The starting design is a nanobody of 117 residues, set against a bacterial polyketide cyclase.

Target sequence: MIFQKGYNHLYKYITTEKLVWKKQVTIKTKATPEQVWKLWSDVDNWNSWDTQTEYSSLNGDFEVGTELIIKPAGGPKSKCKLIEVSPKKSFTVLGSLPLTKMYFIHELEKKGSETSITHSVEMKGPLTFMFSRIIGKNMEEELKEAMDNLSKMAENS

Starting nanobody: QVQLAESGGGLVQPGGSLRLSCSASGGSGEIQWMGWYRQAPGKQRELVASIITTGSGKTNYADSVKGRFTISRDNVEKRVYLEMNNLKPEDTAVYYCNAWDQSGDYWGQGTQVTVSS

The predicted pose of the binder on its target:
């Protein structure tokens, strides 16, 4: 029983550690891609739906190359960069840790009358294993909570 | 602390080609993003092409240059290139190398590209 749970947990993380550490959460929403995009592109107000963000700001337009600042709750302020922007479809933010890069990937897919929202976090680099132990423990639960708030807010906008 | 040097600009006829080079020196060596921006007279500076300089080397291009321009890197020498093919008069601009790390953006002095018959 205990070894079976430990084995399944280890197997999941072994697969991630062979290439990159990755966690992702997908939810469905009744909001349109346009409604979700409006909230995603409004970087300065991310803390209105993501309680794990103390504040964030965008230094320019929401486009590839623009720098942003993210201050997570309980962590240090970090400079990040928009490295991929496909309006109403996806965007990716590049962050940095010592010898480790973090990718925050956001995707939308229209599926009939609903929209799928996927948030992914990837870490790559020599110290990925170490940082995944420190900041990755509650990542899935924190992503789910933020995404549920985002969905509710988008549906009511 | 990071110093950027561009080269390879010049005058070329429409349909011609140029190769821009940007070298990065100094700093801690943690540059994670490099790109080429351009600014034509009377216009705002715009991103032309970018590359993640570690890991995958993922690239991005402005729609106006897709299929004509190619960005590439040499991480050993901390250098990026912009191959510009099938050049058009509207590509005329000062081209700037940009590098980014946790300290922010660094900019080169720019190199002029002029496409004229």
């Amino acid at each position: 029983m205990i070894f079976q749970k430990g084995y399944n947990h280890l197997y999941k993380y072994i697969t991630t550690e062979k290439l990159v550490w990755k966690k992702q959460v997908t939810i469905k929403t009744k909001a349109t891609p346009e409604q979700v995009w409006k909230l995603w592109s409004d970087v300065d107000n991310w803390n209105s739906w993501d309680t794990q963000t103390e504040y964030s700001s965008l230094n320019g337009d929401f486009e590839v190359g623009t720098e942003l600042i993210i201050k997570p709750a309980g962590g240090p302020k970090s400079k990040c960069k928009l490295i991929e922007v496909s309006p109403k479809k996806s965007f990716t933010v590049l962050g940095s840790l010592p010898l480790t890069k973090m990718y925050f990937i956001h995707e939308l897919e229209k599926k009939g009358s609903e929209t799928s929202i996927t948030h992914s976090v990837e870490m790559k680099g020599p110290l990925t294993f170490m940082f995944s132990r420190i900041i990755g423990k509650n990542m899935e639960e924190e992503l789910k909570e933020a995404m549920d708030n985002l969905s509710k807010m988008a549906e009511n906008s | 602390q990071v110093q950027l040097a561009e080269s390879g600009g010049g005058l070329v006829q429409p349909g011609g080609s140029l190769r821009l080079s940007c070298s990065a020196s100094g700093g801690s060596g943690e540059i994670q993003w490099m790109g080429w921006y351009r600014q034509a007279p009377g216009k705002q500076r715009e991103l032309v092409a970018s590359i993640i300089t570690t890991g995958s080397g993922k690239t991005n291009y402005a729609d106006s240059v897709k299929g004509r321009f190619t960005i590439s890197r040499d991480n050993v020498e901390k250098r990026v290139y912009l191959e510009m093919n099938n050049l058009k008069p509207e590509d005329t601009a000062v081209y700037y190398c940009n590098a980014w790390d946790q300290s922010g953006d660094y900019w080169g002095q720019g190199t002029q590209v002029t496409v004229s018959s």

Numbering runs sequentially along each chain rather than following an antibody scheme. Every structure and outcome here is a computed view of the interface, and none comes from a laboratory measurement.

The nanobody sits mainly on the target's strands. In CDR1, Gln32 hydrogen-bonds to target Ser96, and Trp33 lies against Gly65, Lys81 and Ile83. In CDR2, Ile52 meets target Tyr103 and Thr54 meets Lys101. CDR3 reaches target Glu67 and the stretch from Lys79 to Lys81, while framework residues Leu47 and Asn60 rest on target Val64. Each variant is built from and compared with the best design so far, called the reference.

## Position 102

What does isoleucine in place of Gln102 do? It is predicted to weaken binding greatly. The glutamine hydrogen-bonds to the backbone of target Lys79 and lies against Ser96, whereas the variant has no reliable binding pose. Isoleucine's side chain cannot form that bond, which may explain the loss. Gln102 stays.

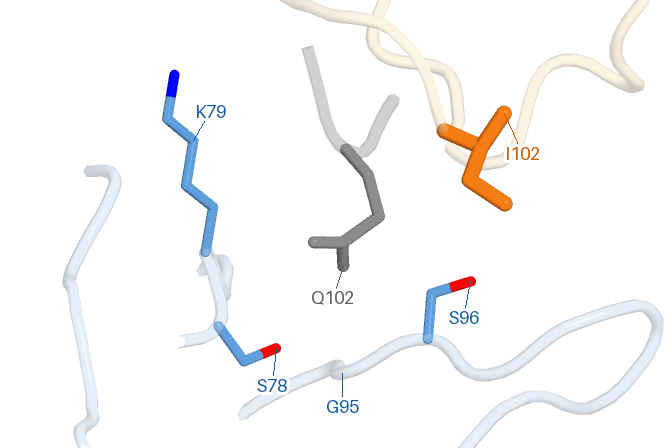
Isoleucine (new, orange) in place of Gln102 (old, gray), overlaid on the earlier pose near target Lys79 and Ser96 (blue). Each close-up shows one of several predicted models, with close polar atoms joined by dashes; only those that persist from model to model count as bonds in the text.

## Positions 54 and 58

How does the design fare with proline in place of Thr54 and arginine in place of Lys58? Predicted binding is stronger, and this variant becomes the reference. Pro54 gives up threonine's hydrogen bond to target Lys101, but the backbone of binder Thr53 now bonds to that lysine. Lys58 had no consistent contact, while Arg58 lies against target Tyr103, albeit near the like charge of Lys124. Arginine's flat guanidinium group suits an aromatic neighbor, and proline may steady the loop, but their contributions cannot be separated.

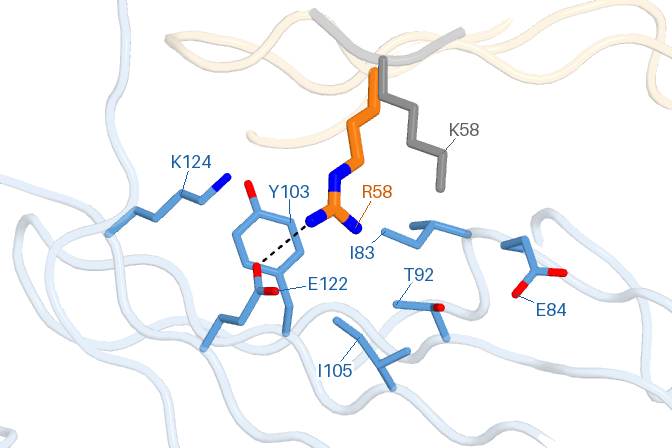
Arginine in place of Lys58, with target Tyr103, Glu122 and Lys124 among the residues drawn.

## Position 32

What follows from isoleucine in place of Gln32? Computed binding is essentially unchanged. The hydrogen bond to target Ser96 gives way to packing on Leu94, and contact with Lys101 remains. Elsewhere, the backbone bond to Lys101 passes from binder Thr53 to Pro54, and Trp33 loses touch with target Ile83. Gains and losses seem to cancel, and the reference keeps glutamine.

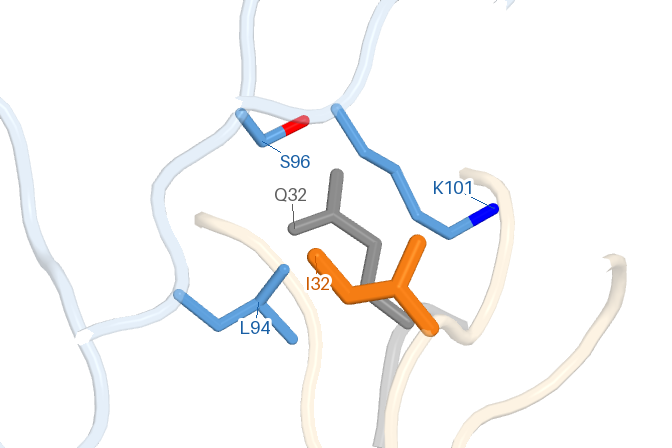
Isoleucine in place of Gln32, with target Leu94, Ser96 and Lys101.

## Position 103

What is the effect of arginine in place of the binder's Ser103? The replacement is predicted to be harmless, with no gain. Both residues hydrogen-bond to target Lys79 through their own backbone, so the side chain probably matters little. Serine is retained.

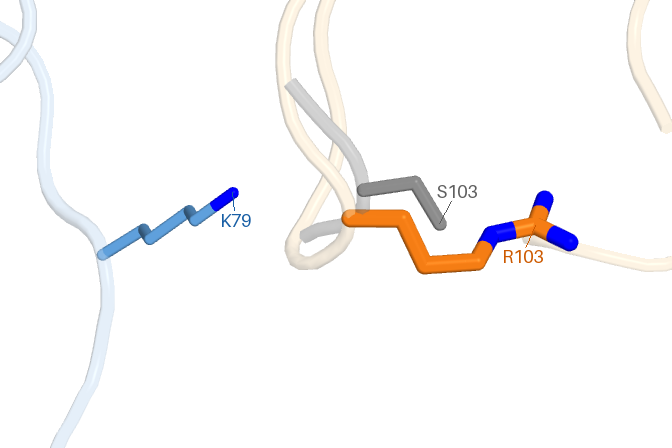
Arginine in place of Ser103, beside target Lys79.

## Positions 30 and 100

What happens with isoleucine in place of Glu30 and leucine in place of Trp100? Computed binding goes down sharply, and no dependable pose emerges. Glu30 has no regular target contact, but Trp100 hydrogen-bonds to target Glu67 and covers Lys79, Cys80 and Lys81. Leucine lacks both the broad ring and its NH donor, making it the likelier cause, although neither replacement is tested alone. Both are dropped.

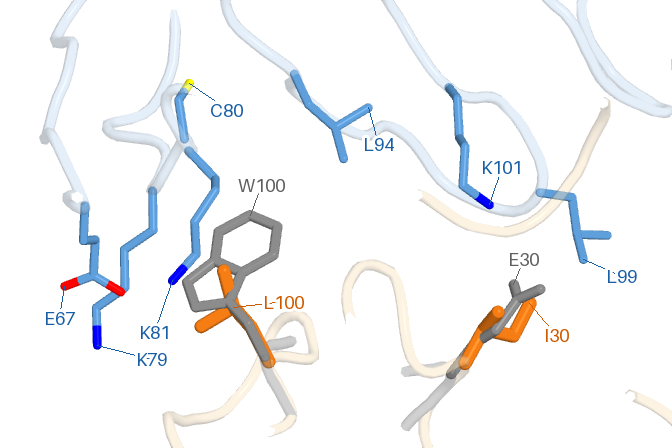
Leucine in place of Trp100 and isoleucine in place of Glu30, overlaid on the earlier pose with target residues including Glu67, Lys79 and Lys81.

## Positions 32 and 102

What comes of glutamate in place of Gln32 and methionine in place of Gln102? The pair is predicted to be very harmful. The glutamines hydrogen-bond to target Ser96 and the Lys79 backbone, respectively, and the variant cannot be placed with confidence. Methionine, like isoleucine earlier, lacks the amide of Gln102, which suggests a shared cause, though the new charge at 32 could also contribute. The reference stands.

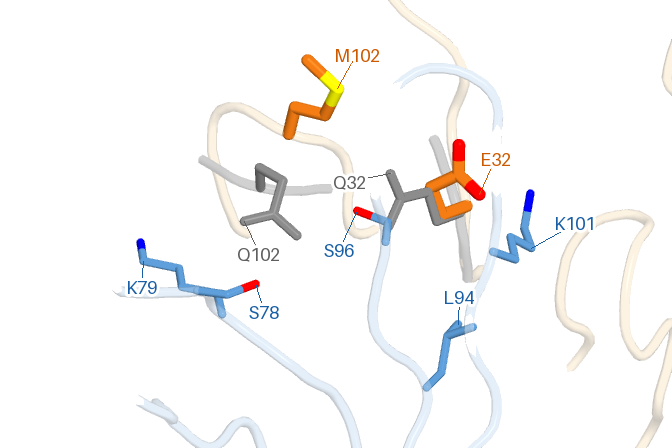
Methionine in place of Gln102 and glutamate in place of Gln32, overlaid on the earlier pose near target Lys79, Ser96 and Lys101.

## Position 104

Does alanine in place of Gly104 matter? Predicted binding stays about level. The glycine only grazes target Glu67 and Lys79, and the alanine makes no lasting contact. Binder Gln102 gains a hydrogen bond to the backbone of target Ser96, without evident benefit. Glycine remains.

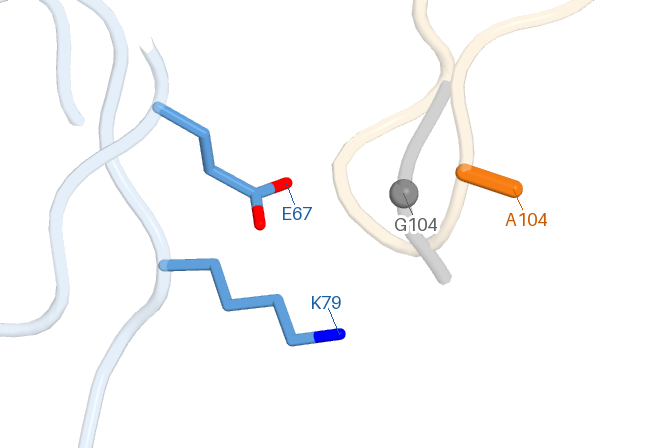
Alanine in place of Gly104, with target Glu67 and Lys79.

## Position 103 again

What about threonine in place of Ser103? It is predicted to leave binding much as it was. The backbone hydrogen bond to target Lys79 persists, and the added methyl group finds no new partner. The replacement is not kept.

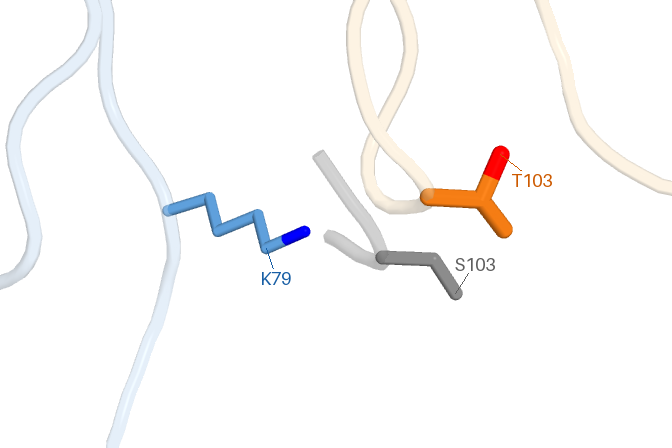
Threonine in place of Ser103, beside target Lys79.

## Position 56

How does aspartate in place of Ser56 affect the design? It is predicted to strengthen binding. The serine just brushes target Tyr103, whereas the aspartate forms a salt bridge with target Lys124. That lysine also lies near the binder's Arg58, so a negative charge plausibly eases their repulsion as well. Asp56 joins the reference.

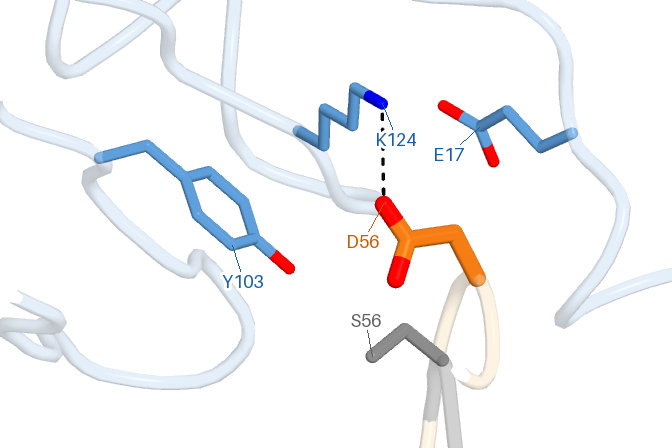
Aspartate in place of Ser56, with target Glu17, Tyr103 and Lys124.

## Positions 53 and 103

What results from isoleucine in place of Thr53 and asparagine in place of Ser103? Computed binding hardly moves. Position 53 loses its backbone hydrogen bond to target Lys101 and keeps only a glancing contact. Asn103 preserves the backbone bond to target Lys79, but binder Gln102 loses its own bond to that residue's backbone. Individual hydrogen bonds can evidently go without a clear cost, so that bond alone may not explain the value of Gln102. Neither replacement is adopted.

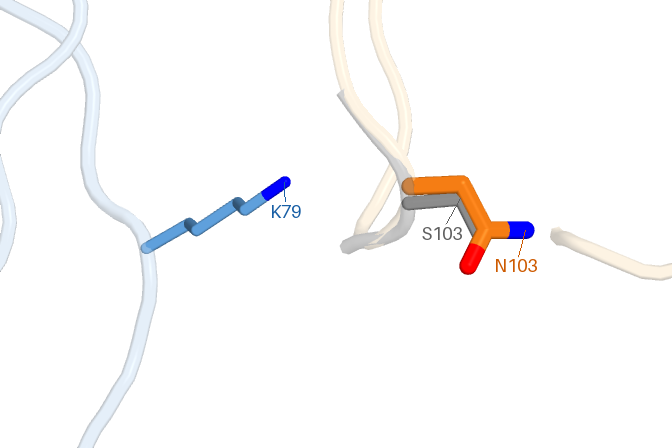
Asparagine in place of Ser103, beside target Lys79.

## Position 101

What does serine in place of the binder's Asp101 bring? Computed binding goes up, and the variant becomes the reference. The aspartate had no stable target contact, and the serine scarcely reaches target Lys79. Around it, Gln102 now packs against Lys79, while Ser103 loses its bond there. Binder Asp105 loses both its salt bridge with target Lys81 and its unfavorable closeness to Glu67. CDR3 may be settling differently, but these mixed changes do not clearly explain the gain.

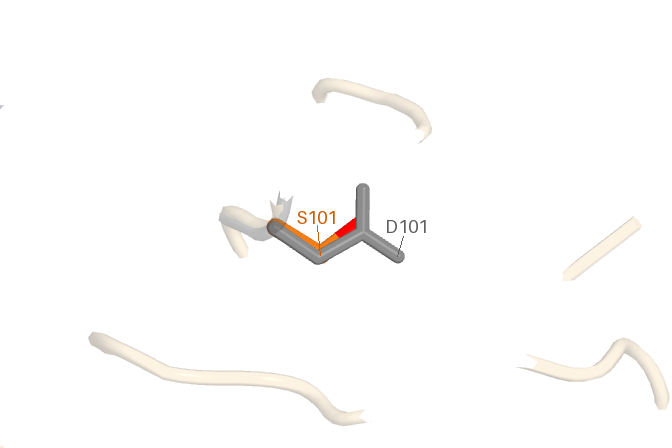
Serine in place of Asp101, with no target residue near enough to be drawn.

## Position 32 again

On this reference, what does isoleucine in place of Gln32 do? Once more, predicted binding is about the same. The hydrogen bond to target Ser96 is traded for packing on Leu94 and Lys101. Binder Trp33 also reaches Leu94, the Pro54 backbone bonds to Lys101, and Gln102 bonds to target Ser78. More contacts need not mean a better design, and Gln32 stays.

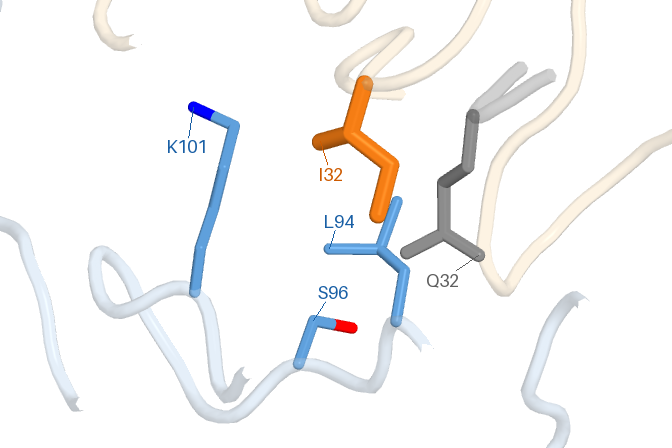
Isoleucine in place of Gln32 in the updated design, with target Leu94, Ser96 and Lys101.

## Position 58

What is the outcome of phenylalanine in place of Arg58? Predicted binding is far weaker, with no trustworthy pose. In the reference, the arginine lies against target Tyr103 and by now also forms a salt bridge with Glu122. A phenyl ring could pack on tyrosine but cannot pair with glutamate, and it may fit poorly among charged neighbors. Arginine is kept.

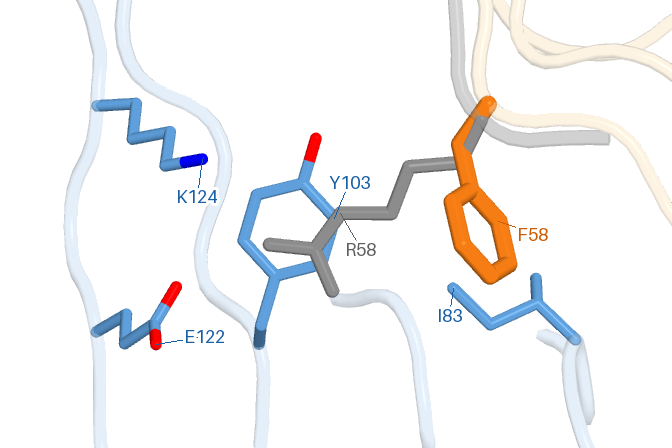
Phenylalanine in place of Arg58, overlaid on the earlier pose with target Ile83, Tyr103, Glu122 and Lys124.

## Positions 58 and 103

How do alanine in place of Arg58 and arginine in place of Ser103 fare together? They are predicted to weaken binding severely. Ala58 makes no sustained contact, giving up target Tyr103 and Glu122, and a new bond from binder Gln102 to target Ser96 does not compensate. Position 103 has no regular contact before or after. Since arginine there was neutral on an earlier reference, the loss of Arg58 is the probable cause. The variant is set aside.

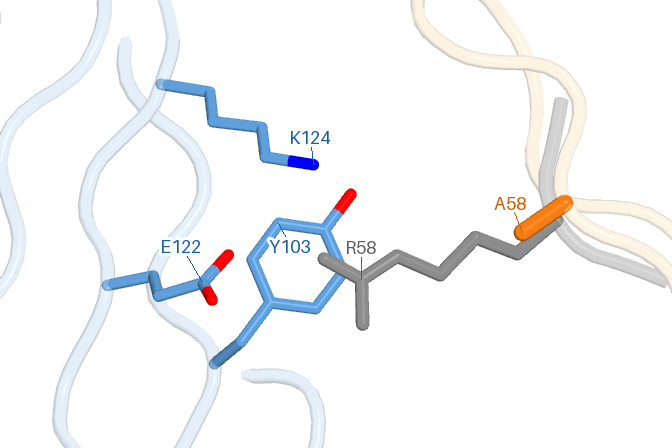
Alanine in place of Arg58, with target Tyr103, Glu122 and Lys124.

## Position 52

What changes with valine in place of Ile52? The replacement is predicted to be helpful and is carried forward. Valine keeps isoleucine's packing on target Ile83, Lys101 and Tyr103, and adds Leu94. Being a carbon smaller, it may let CDR2 nestle closer to this largely hydrophobic patch.

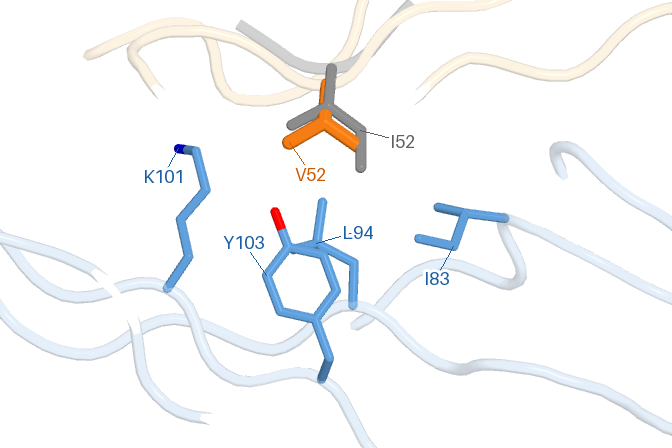
Valine in place of Ile52, with target Ile83, Leu94, Lys101 and Tyr103.

## What the target wants

The Val52 variant is the best design overall, with a confidently modeled interface and much stronger predicted binding than the start. It also carries Pro54, Asp56, Arg58 and Ser101.

Final nanobody: QVQLAESGGGLVQPGGSLRLSCSASGGSGEIQWMGWYRQAPGKQRELVASIVTPGDGRTNYADSVKGRFTISRDNVEKRVYLEMNNLKPEDTAVYYCNAWSQSGDYWGQGTQVTVSS

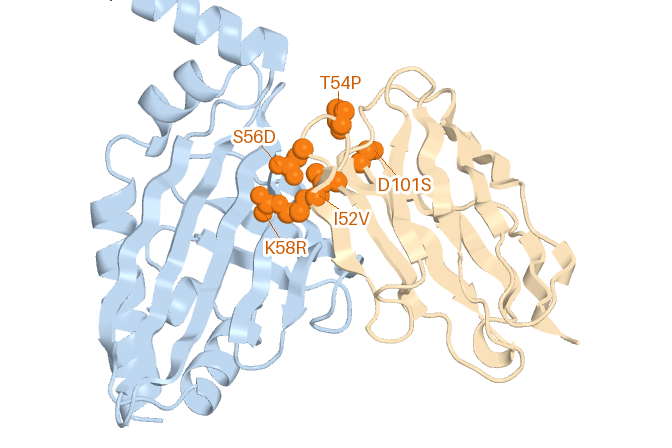
The final complex, with the target pale blue, the binder pale orange and the side chains that differ from the start as orange spheres.

In CDR2, the predictions favor a compact hydrophobic side chain at 52, facing target Ile83, Leu94 and Tyr103. They favor an acidic residue at 56 to pair with target Lys124, and arginine at 58 to lie on Tyr103 and pair with Glu122. Proline at 54 is supported only in combination with Arg58.

In CDR3, they favor keeping tryptophan at 100, over target Glu67 and Lys79 to Lys81, and glutamine at 102, beside Lys79. Serine is preferred to aspartate at 101. Binder Trp33, Leu47 and Asn60 hold contacts throughout from start to final design, but are untested.

Binder position 103 accepts several polar side chains, 104 accepts alanine and 32 accepts isoleucine, all without predicted gain. The predictions argue against nonpolar replacements for Arg58 or Gln102 and, on evidence from a paired replacement only, against shrinking Trp100.